Biochemist: The target is Restriction alleviation protein, Lar family, from Photorhabdus, in a stretch that may be one domain of it: MKDELNLPCECGGTAVLCWSLWGDKYSYRHKCVRCQDESISYDTPEESASAWMKRMSEAIENHFKTQ
The starting binder is a nanobody: QVQLVESGGGLVQAGGSLRLSCAASGLTGSIALMGWFRQAPGKEREFVAAISSGGYTLYADSVKGRFTISRDNSKNTQYLQMNSLKPEDTAVYYCAAVESLSGDSGGVSYYWGQGTQVTVSS
Nothing here was measured; the structures and the effects on binding are all computational predictions. Counting residues straight along each chain, the first mutant carries A32L in CDR1 and Y110L in CDR3. How does it compare with the start?

Structural biologist: The pair is disfavored by the calculation, so the start remains the working design. The binder's A32 packs against the target's P8, and L32 keeps that contact and adds G12. L110 still reaches I60 and H63 on the target's helix, as Y110 does, and the binder's E44 gains a salt bridge with K65. The contacts alone don't explain the drop. One possibility is that leucine, lacking tyrosine's aromatic ring, is a poorer partner for I60 and H63.

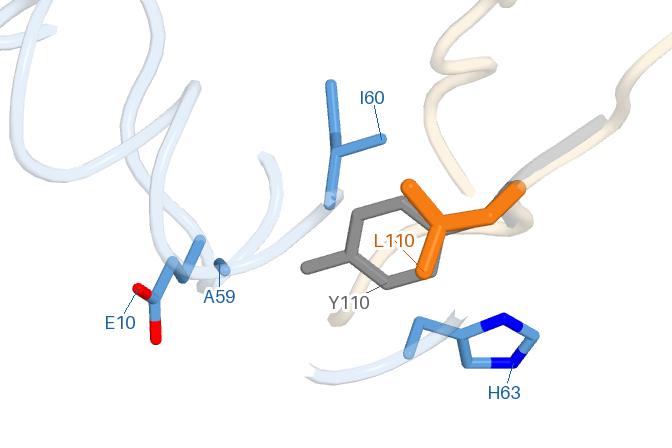
Close-up of Y110L, with the old side chain in gray, the new one in orange and the target's E10, A59, I60 and H63 in blue. These views use one predicted model apiece and draw its polar contacts as dashes; the description keeps to bonds found in a majority of the models.

Biochemist: Next comes a single mutation in CDR3, V108F. What does the larger, aromatic side chain do?

Structural biologist: Computed binding goes down, and V108 stays. Valine rests on the target's E10, in a loop beside a strand. Phenylalanine touches more, adding C9 and G12, but elsewhere the binder's L33 lets go of P8 and Y56 lets go of L7. The extra bulk probably costs more in those neighboring contacts than it earns locally.

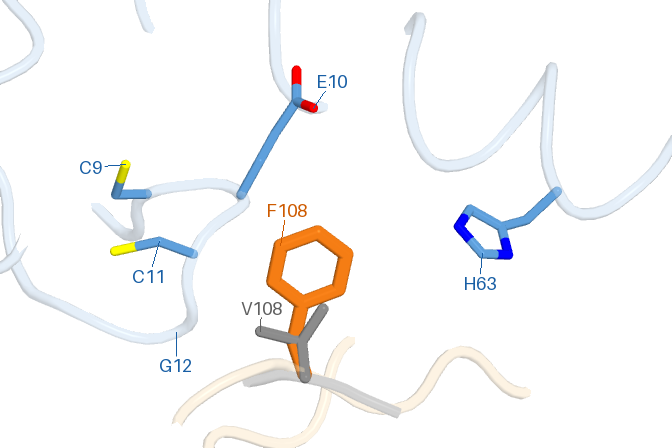
Close-up of V108F beside the target's C9, E10, C11, G12 and H63.

Biochemist: The same position changes again in a double mutant, S105W with V108R, both in CDR3. How does that fare?

Structural biologist: It is computed to be unfavorable, and the working design is unchanged. S105 is only near the target's R34; W105 makes a hydrogen bond to R34 through its backbone, so the indole isn't what forms it. R108 trades E10 for P8 and G12, and its side chain hydrogen-bonds to the backbone of G13. Meanwhile the binder's G107 loses its backbone-to-backbone hydrogen bond with C11. As with phenylalanine, a side chain much larger than valine may disturb this spot, though the two mutations can't be separated.

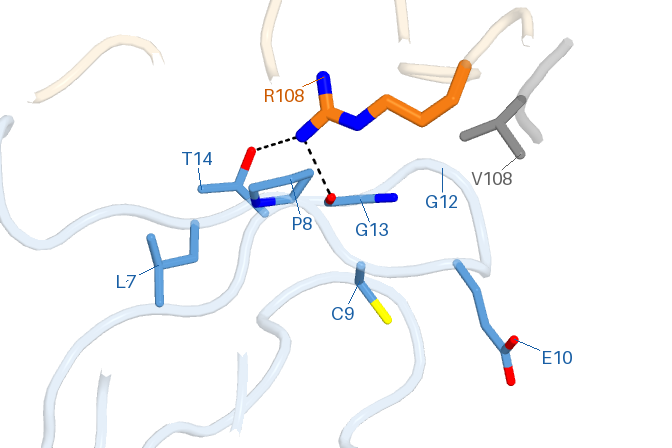
Close-up of V108R with the target's L7, P8, C9, E10, G12, G13 and T14.

Biochemist: S100N is a small polar swap in CDR3, made alone. Does the calculation notice it?

Structural biologist: Hardly: it is predicted to be tolerated, with no real change, and S100 is kept. Serine and asparagine both sit at the edge of the target's G12 without settling against it. With so little contact before or after, a neutral result is unsurprising.

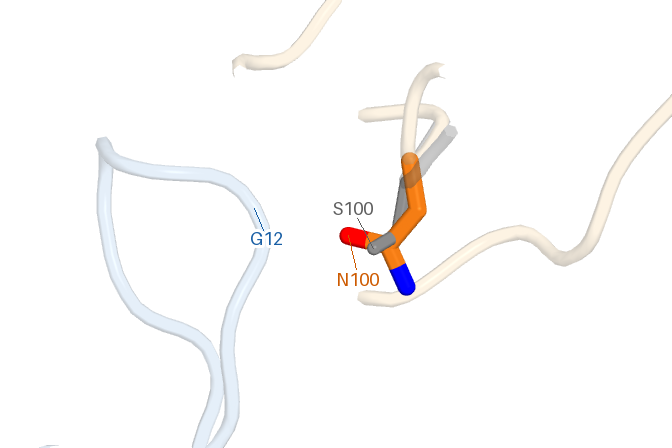
Close-up of S100N near the target's G12.

Biochemist: Now a double mutant: A32G in CDR1, which removes a methyl group, and G107V in CDR3, which adds a branched side chain. What happens?

Structural biologist: The combination is predicted to be damaging, and neither mutation is carried forward. G32 loses most of the contact that A32 has with P8. V107 no longer forms the backbone hydrogen bond that G107 shares with C11, and nearby V108 comes away from E10. Both sites lose contact, which fits the result but doesn't say which loss matters more.

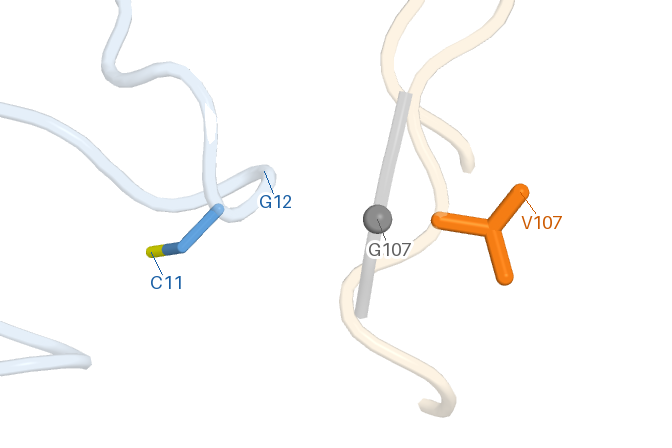
Close-up of G107V near the target's C11 and G12.

Biochemist: Y56V in CDR2 and S100L in CDR3 come together next. Y56 is a large residue with a hydroxyl; valine has neither the size nor the polarity. Where does this mutant land?

Structural biologist: It is favored by the calculation, and both mutations enter the working design. Y56 packs on L5, L7, A49, S50 and M53, with hydrogen bonds to S50 and to the backbone of E46 and S50. V56 gives up all the hydrogen bonds and keeps only the greasy part: L5, L7 and M53. L100, unlike serine, packs on P8 and G12. The cost includes G107's hydrogen bond with C11 and S52's packing on M53. Nonpolar side chains against nonpolar neighbors may outweigh those losses, but the credit can't be divided between the two.

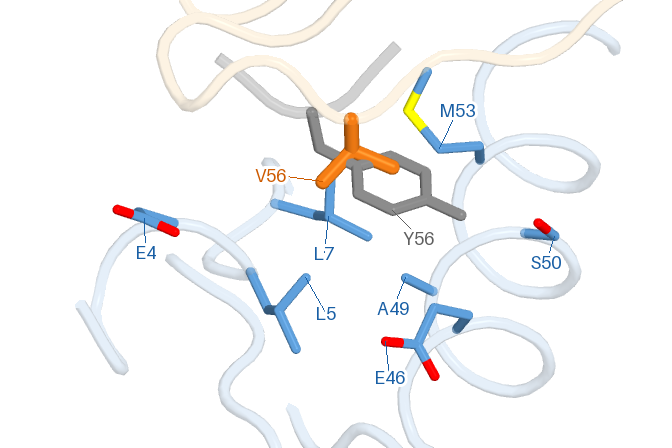
Close-up of Y56V with the target's E4, L5, L7, E46, A49, S50 and M53.

Biochemist: On that new working design, L33M in CDR1 swaps one flexible hydrophobic residue for another. What is the verdict?

Structural biologist: Computed binding stays about level, so L33 is retained. M33 holds the same P8, M53 and M56 as leucine and also reaches S57. V98 and W112 pick up contacts too, while V56 leaves L7. The two side chains are close in size and both nonpolar, which probably explains why the swap matters so little.

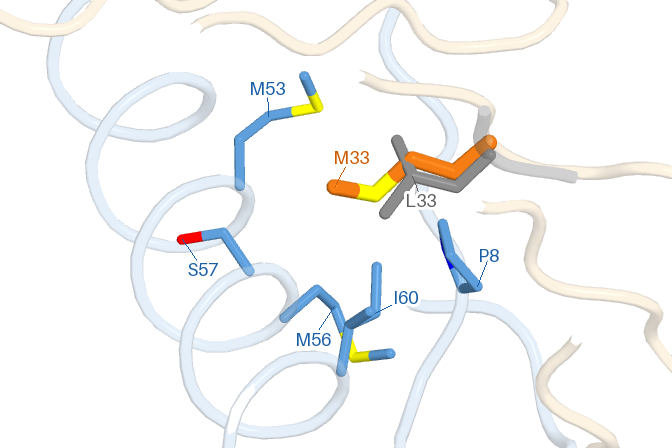
Close-up of L33M with the target's P8, M53, M56, S57 and I60.

Biochemist: S52D puts a negative charge in CDR2. How does the model respond?

Structural biologist: Strongly: the mutation is predicted to be highly damaging, and S52 stays. Serine only skirts E4, N6, L7 and M53. D52 actually packs on L7 and M53, while V56 loses L5. More contact is no help here, probably because a charged group is poorly matched to leucine and methionine, with the target's acidic E4 close by as well.

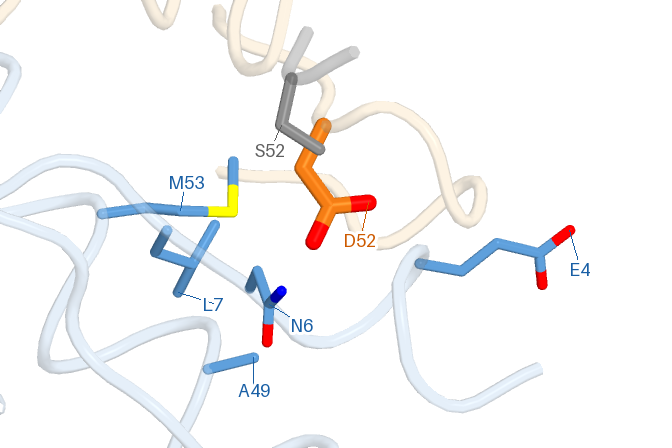
Close-up of S52D with the target's E4, N6, L7, A49 and M53.

Biochemist: Two CDR3 mutations follow, D104E and Y110Q. One keeps the charge; the other replaces an aromatic ring with an amide. What is the result?

Structural biologist: Computed binding drops sharply, and the working design stands. E104 gains a hydrogen bond to R34 through its backbone, where D104 was merely nearby. At the other site, Y110 packs on A59, I60 and H63, and Q110 keeps only H63. Glutamine's polar end is likely a weak substitute for an aromatic ring beside A59 and I60, although D104E could contribute to the loss.

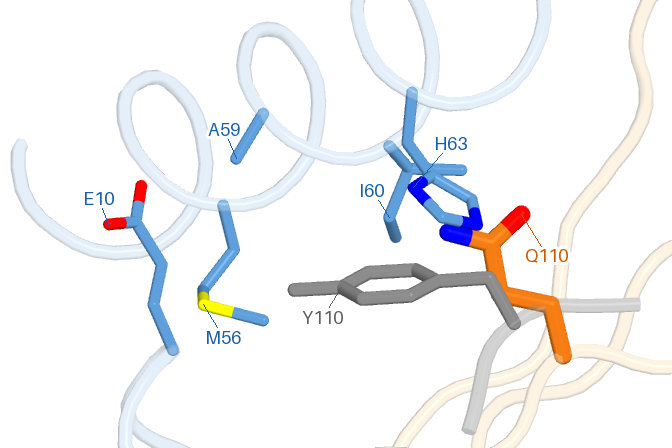
Close-up of Y110Q with the target's E10, M56, A59, I60 and H63.

Biochemist: The next mutant pairs L33Y in CDR1 with G106E in CDR3. Can tyrosine do leucine's job at 33?

Structural biologist: The pair is disfavored by the calculation, and both original residues remain. Y33 keeps M53 and M56, adds I60, and both packs on and hydrogen-bonds to S57, but it loses P8. E106 sits near C11 and R34 without firm contact, and no salt bridge to R34 appears. L100 also leaves P8. Tyrosine's size may be what pushes contacts away from P8, but the glutamate muddies that reading.

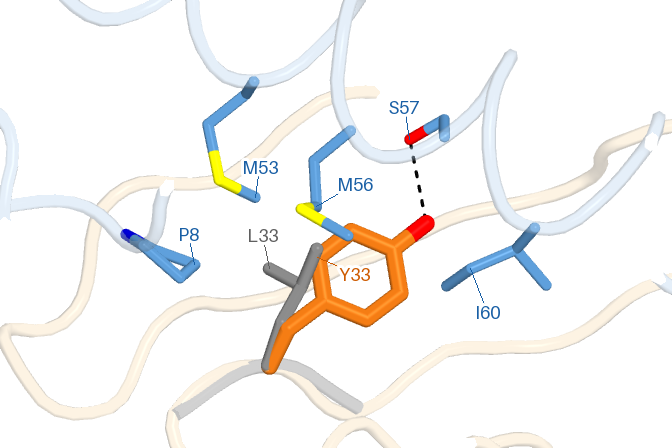
Close-up of L33Y with the target's P8, M53, M56, S57 and I60.

Biochemist: G107 changes alone this time, to phenylalanine. Is so large a side chain acceptable in CDR3 here?

Structural biologist: G107F is predicted to be tolerated, with computed binding about unchanged, so G107 is kept. In this working design G107 has already lost its hydrogen bond with C11 and is only close to G12 and R34. F107 is likewise only close to G12, and V56 loses L7. A ring with so little to touch has little to offer, which may be why nothing much changes.

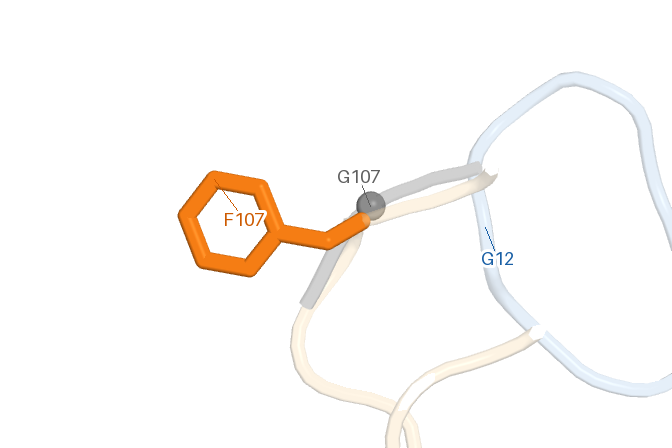
Close-up of G107F near the target's G12.

Biochemist: A50L is a single mutation at the start of CDR2, lengthening a small hydrophobic residue. What does it do?

Structural biologist: It is computed to be favorable and joins the working design. A50 only grazes M53, whereas L50 packs on M53, S57 and I60 along the target's helix. Y94 loses F64 and V108 loses G12 in exchange. Because the mutation stands alone, the gain belongs to it, and the likely reason is simple: a larger nonpolar side chain covers more of a largely nonpolar patch.

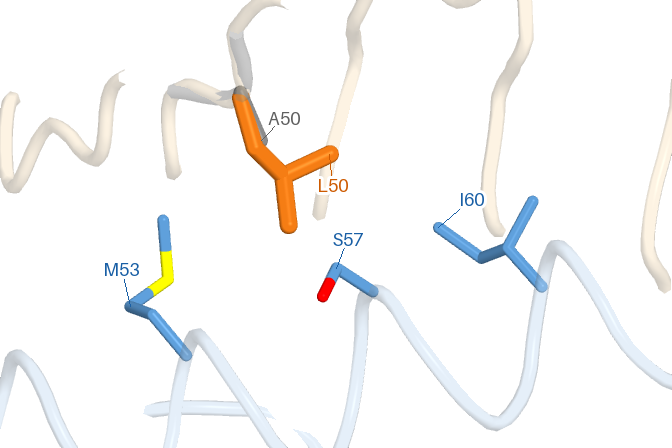
Close-up of A50L with the target's M53, S57 and I60.

Biochemist: With L50 in place, S52G in CDR2 and A96V in CDR3 are combined. Does a little more bulk at 96 pay off?

Structural biologist: Not in this pair, which lowers computed binding; neither mutation is carried forward. V96 does pack on I60 and F64, where A96 barely reaches I60. G52 keeps only a faint contact with M53. Elsewhere L50 loses M53, V56 loses L7, and the binder's E44 ends up near the target's E61, a like charge. The gain at 96 may come at the expense of the CDR2 packing, but either mutation could be responsible.

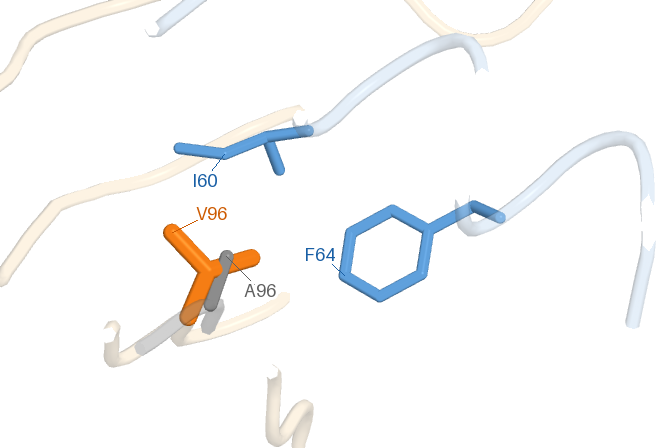
Close-up of A96V with the target's I60 and F64.

Biochemist: L100T and G106W in CDR3 are tested together. One shrinks a hydrophobic side chain, the other adds a large aromatic one. What is the balance?

Structural biologist: The pair is predicted to be advantageous, and both mutations go into the working design. T100 gives up most of L100's packing on P8 and G12. W106, replacing a glycine that was only near R34, packs on C11 and R34, and G107 regains its backbone hydrogen bond with C11. An aromatic ring is a good partner for a positively charged arginine, which may account for much of the gain, though L100T isn't isolated.

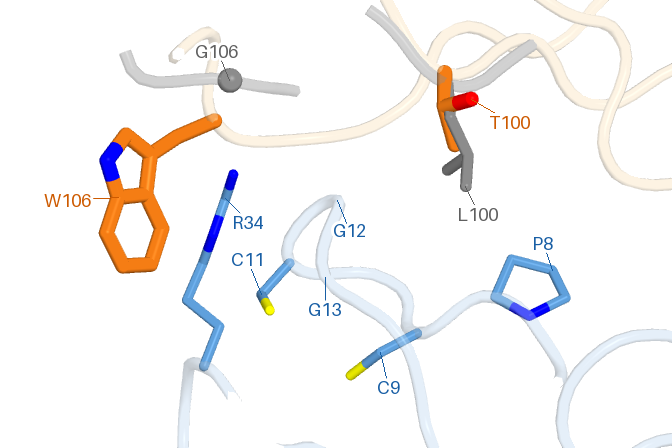
Close-up of L100T and G106W with the target's P8, C9, C11, G12, G13 and R34.

Biochemist: Position 96 returns alone, as A96Y. What does a full tyrosine do there?

Structural biologist: It is predicted to be severely damaging, so A96 remains. Y96 packs on I60, which A96 hardly touches, and F47 gains a backbone hydrogen bond to E61, while F37 loses its packing on E61. These contacts don't account for so large a drop. Tyrosine's size may simply be too much for a site occupied by alanine.

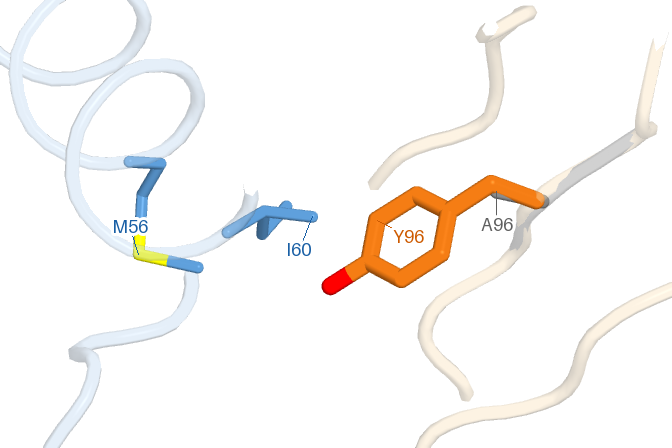
Close-up of A96Y near the target's M56 and I60, with the old binder laid onto the new pose.

Biochemist: Two positive charges arrive together: S52R in CDR2 and S105K in CDR3. How does the mutant score against the working design?

Structural biologist: Far below it, by the calculation, and both serines stay. The model can't place this mutant reliably against the target, so there are no new contacts to interpret. Before the change, S52 packs on M53 and S105 hydrogen-bonds to R34 through its backbone. Arginine at 52 brings bulk and charge toward nonpolar residues, and lysine at 105 brings a positive charge toward R34; either could contribute.

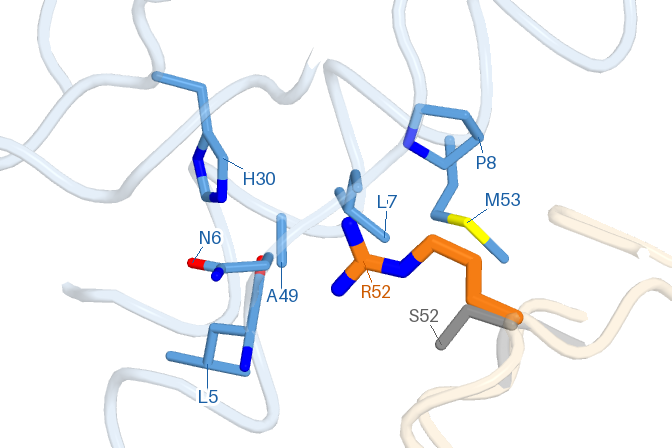
Close-up of S52R, laid onto the earlier design's pose, with the target's L5, N6, L7, P8, H30, A49 and M53.

Biochemist: The next mutant takes position 50 back to alanine, L50A, and adds G107S. What does that cost?

Structural biologist: A great deal: computed binding falls steeply, and L50 and G107 are retained. A50 loses its firm packing on M53, S57 and I60. S107 no longer makes the backbone hydrogen bond with C11, S105 loses its own with R34, and L33 leaves P8. Losing nonpolar cover at 50 is a reasonable part of the explanation, in keeping with the gain from A50L, but G107S shares the blame to an unknown degree.

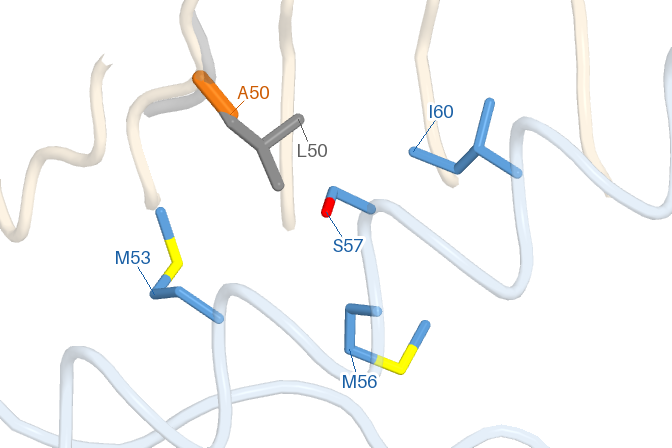
Close-up of L50A with the target's M53, M56, S57 and I60.

Biochemist: A32M in CDR1 and V108H in CDR3 both enlarge their side chains. Do they help the working design?

Structural biologist: No, the pair is computed to be unfavorable and is dropped. M32 extends from P8 to N6 and L7. H108 leaves E10, packs on P8 and G12, and hydrogen-bonds through its side chain to the backbone of C9 and G12. Yet V56 loses both L5 and L7, and L50 loses I60. The larger groups may gain their contacts by displacing the CDR2 packing.

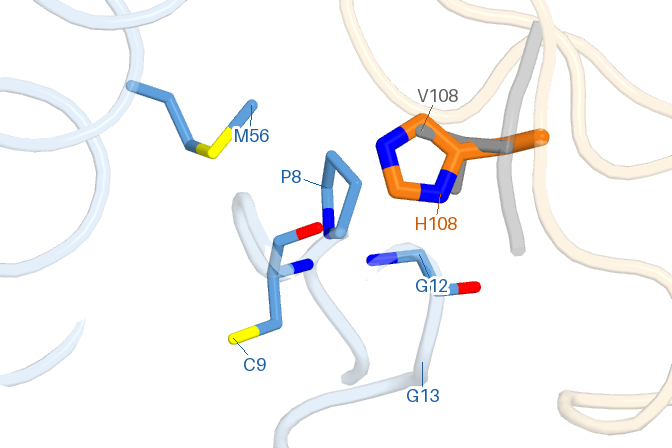
Close-up of V108H with the target's P8, C9, G12, G13 and M56, and the old binder laid onto the new pose.

Biochemist: L50A appears again, now with L58E, also in CDR2. Could a glutamate near K54 make up for the smaller residue at 50?

Structural biologist: Not according to the prediction; computed binding goes down, and both leucines stay. E58 keeps L58's contacts with M53 and K54 and adds a salt bridge with K54 and a hydrogen bond to S50. A50 loses its packing on M53, S57 and I60, and L33 loses P8 and M56. The new polar contacts don't seem to repay the lost nonpolar ones, though the effect of L58E alone is unknown.

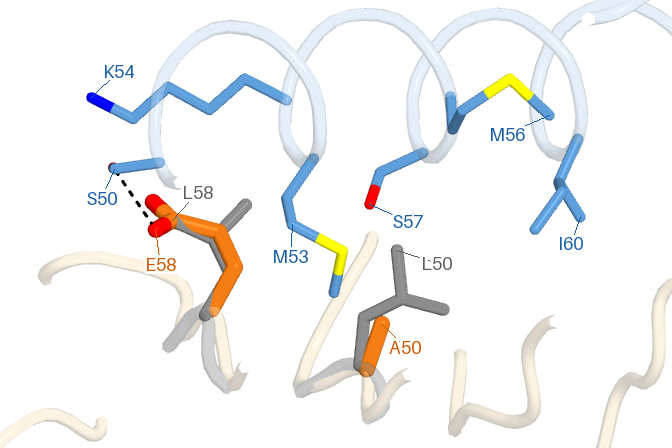
Close-up of L58E and L50A with the target's S50, M53, K54, M56, S57 and I60.

Biochemist: Which design finishes best, and how far has it moved?

Structural biologist: The best is the mutant that brought in L100T and G106W. Against the start it carries A50L, Y56V, S100T and G106W, and its computed binding is far better. Its sequence is: QVQLVESGGGLVQAGGSLRLSCAASGLTGSIALMGWFRQAPGKEREFVALISSGGVTLYADSVKGRFTISRDNSKNTQYLQMNSLKPEDTAVYYCAAVETLSGDSWGVSYYWGQGTQVTVSS

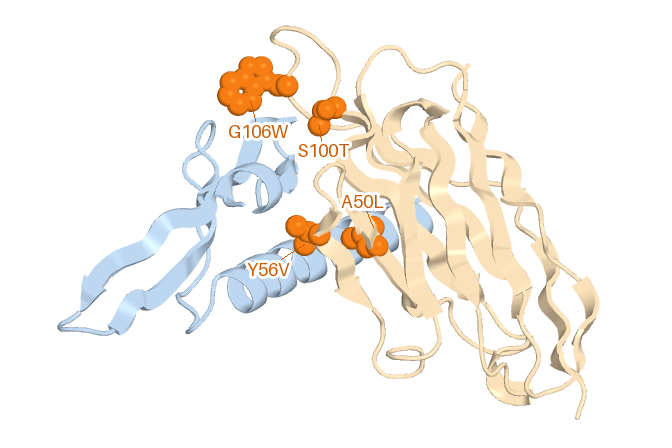
The whole final complex, with the target in pale blue, the binder in pale orange, and the changed side chains at 50, 56, 100 and 106 as orange spheres.

Biochemist: What, then, does this target want from a binder?

Structural biologist: Mostly nonpolar cover for its helix, around M53, M56, S57 and I60, and for the strand residues L5, L7 and P8. The clearest lesson is at 50, where the predictions favor leucine over alanine. At 33, leucine and methionine do equally well. Valine at 56 and tryptophan at 106, facing R34, both belong to favored pairs, so their individual shares are unsettled. Position 100 looks permissive: asparagine matches serine, and leucine and threonine each appear in a favored pair.

Other positions favor restraint. Valine suits 108, since phenylalanine alone is disfavored, as are the pairs containing arginine or histidine. Alanine suits 96, where tyrosine alone is severely disfavored. Alanine at 32 and tyrosine at 110 also look worth keeping, though their replacements were only tried in pairs. Glycine at 107 can hydrogen-bond with C11; phenylalanine was tolerated there, but only while that bond was already missing.

What to avoid, above all, is charge at 52: aspartate alone is strongly disfavored, and arginine fails in its pair. More generally, a new contact or hydrogen bond isn't a gain in itself if it loosens the nonpolar packing around it.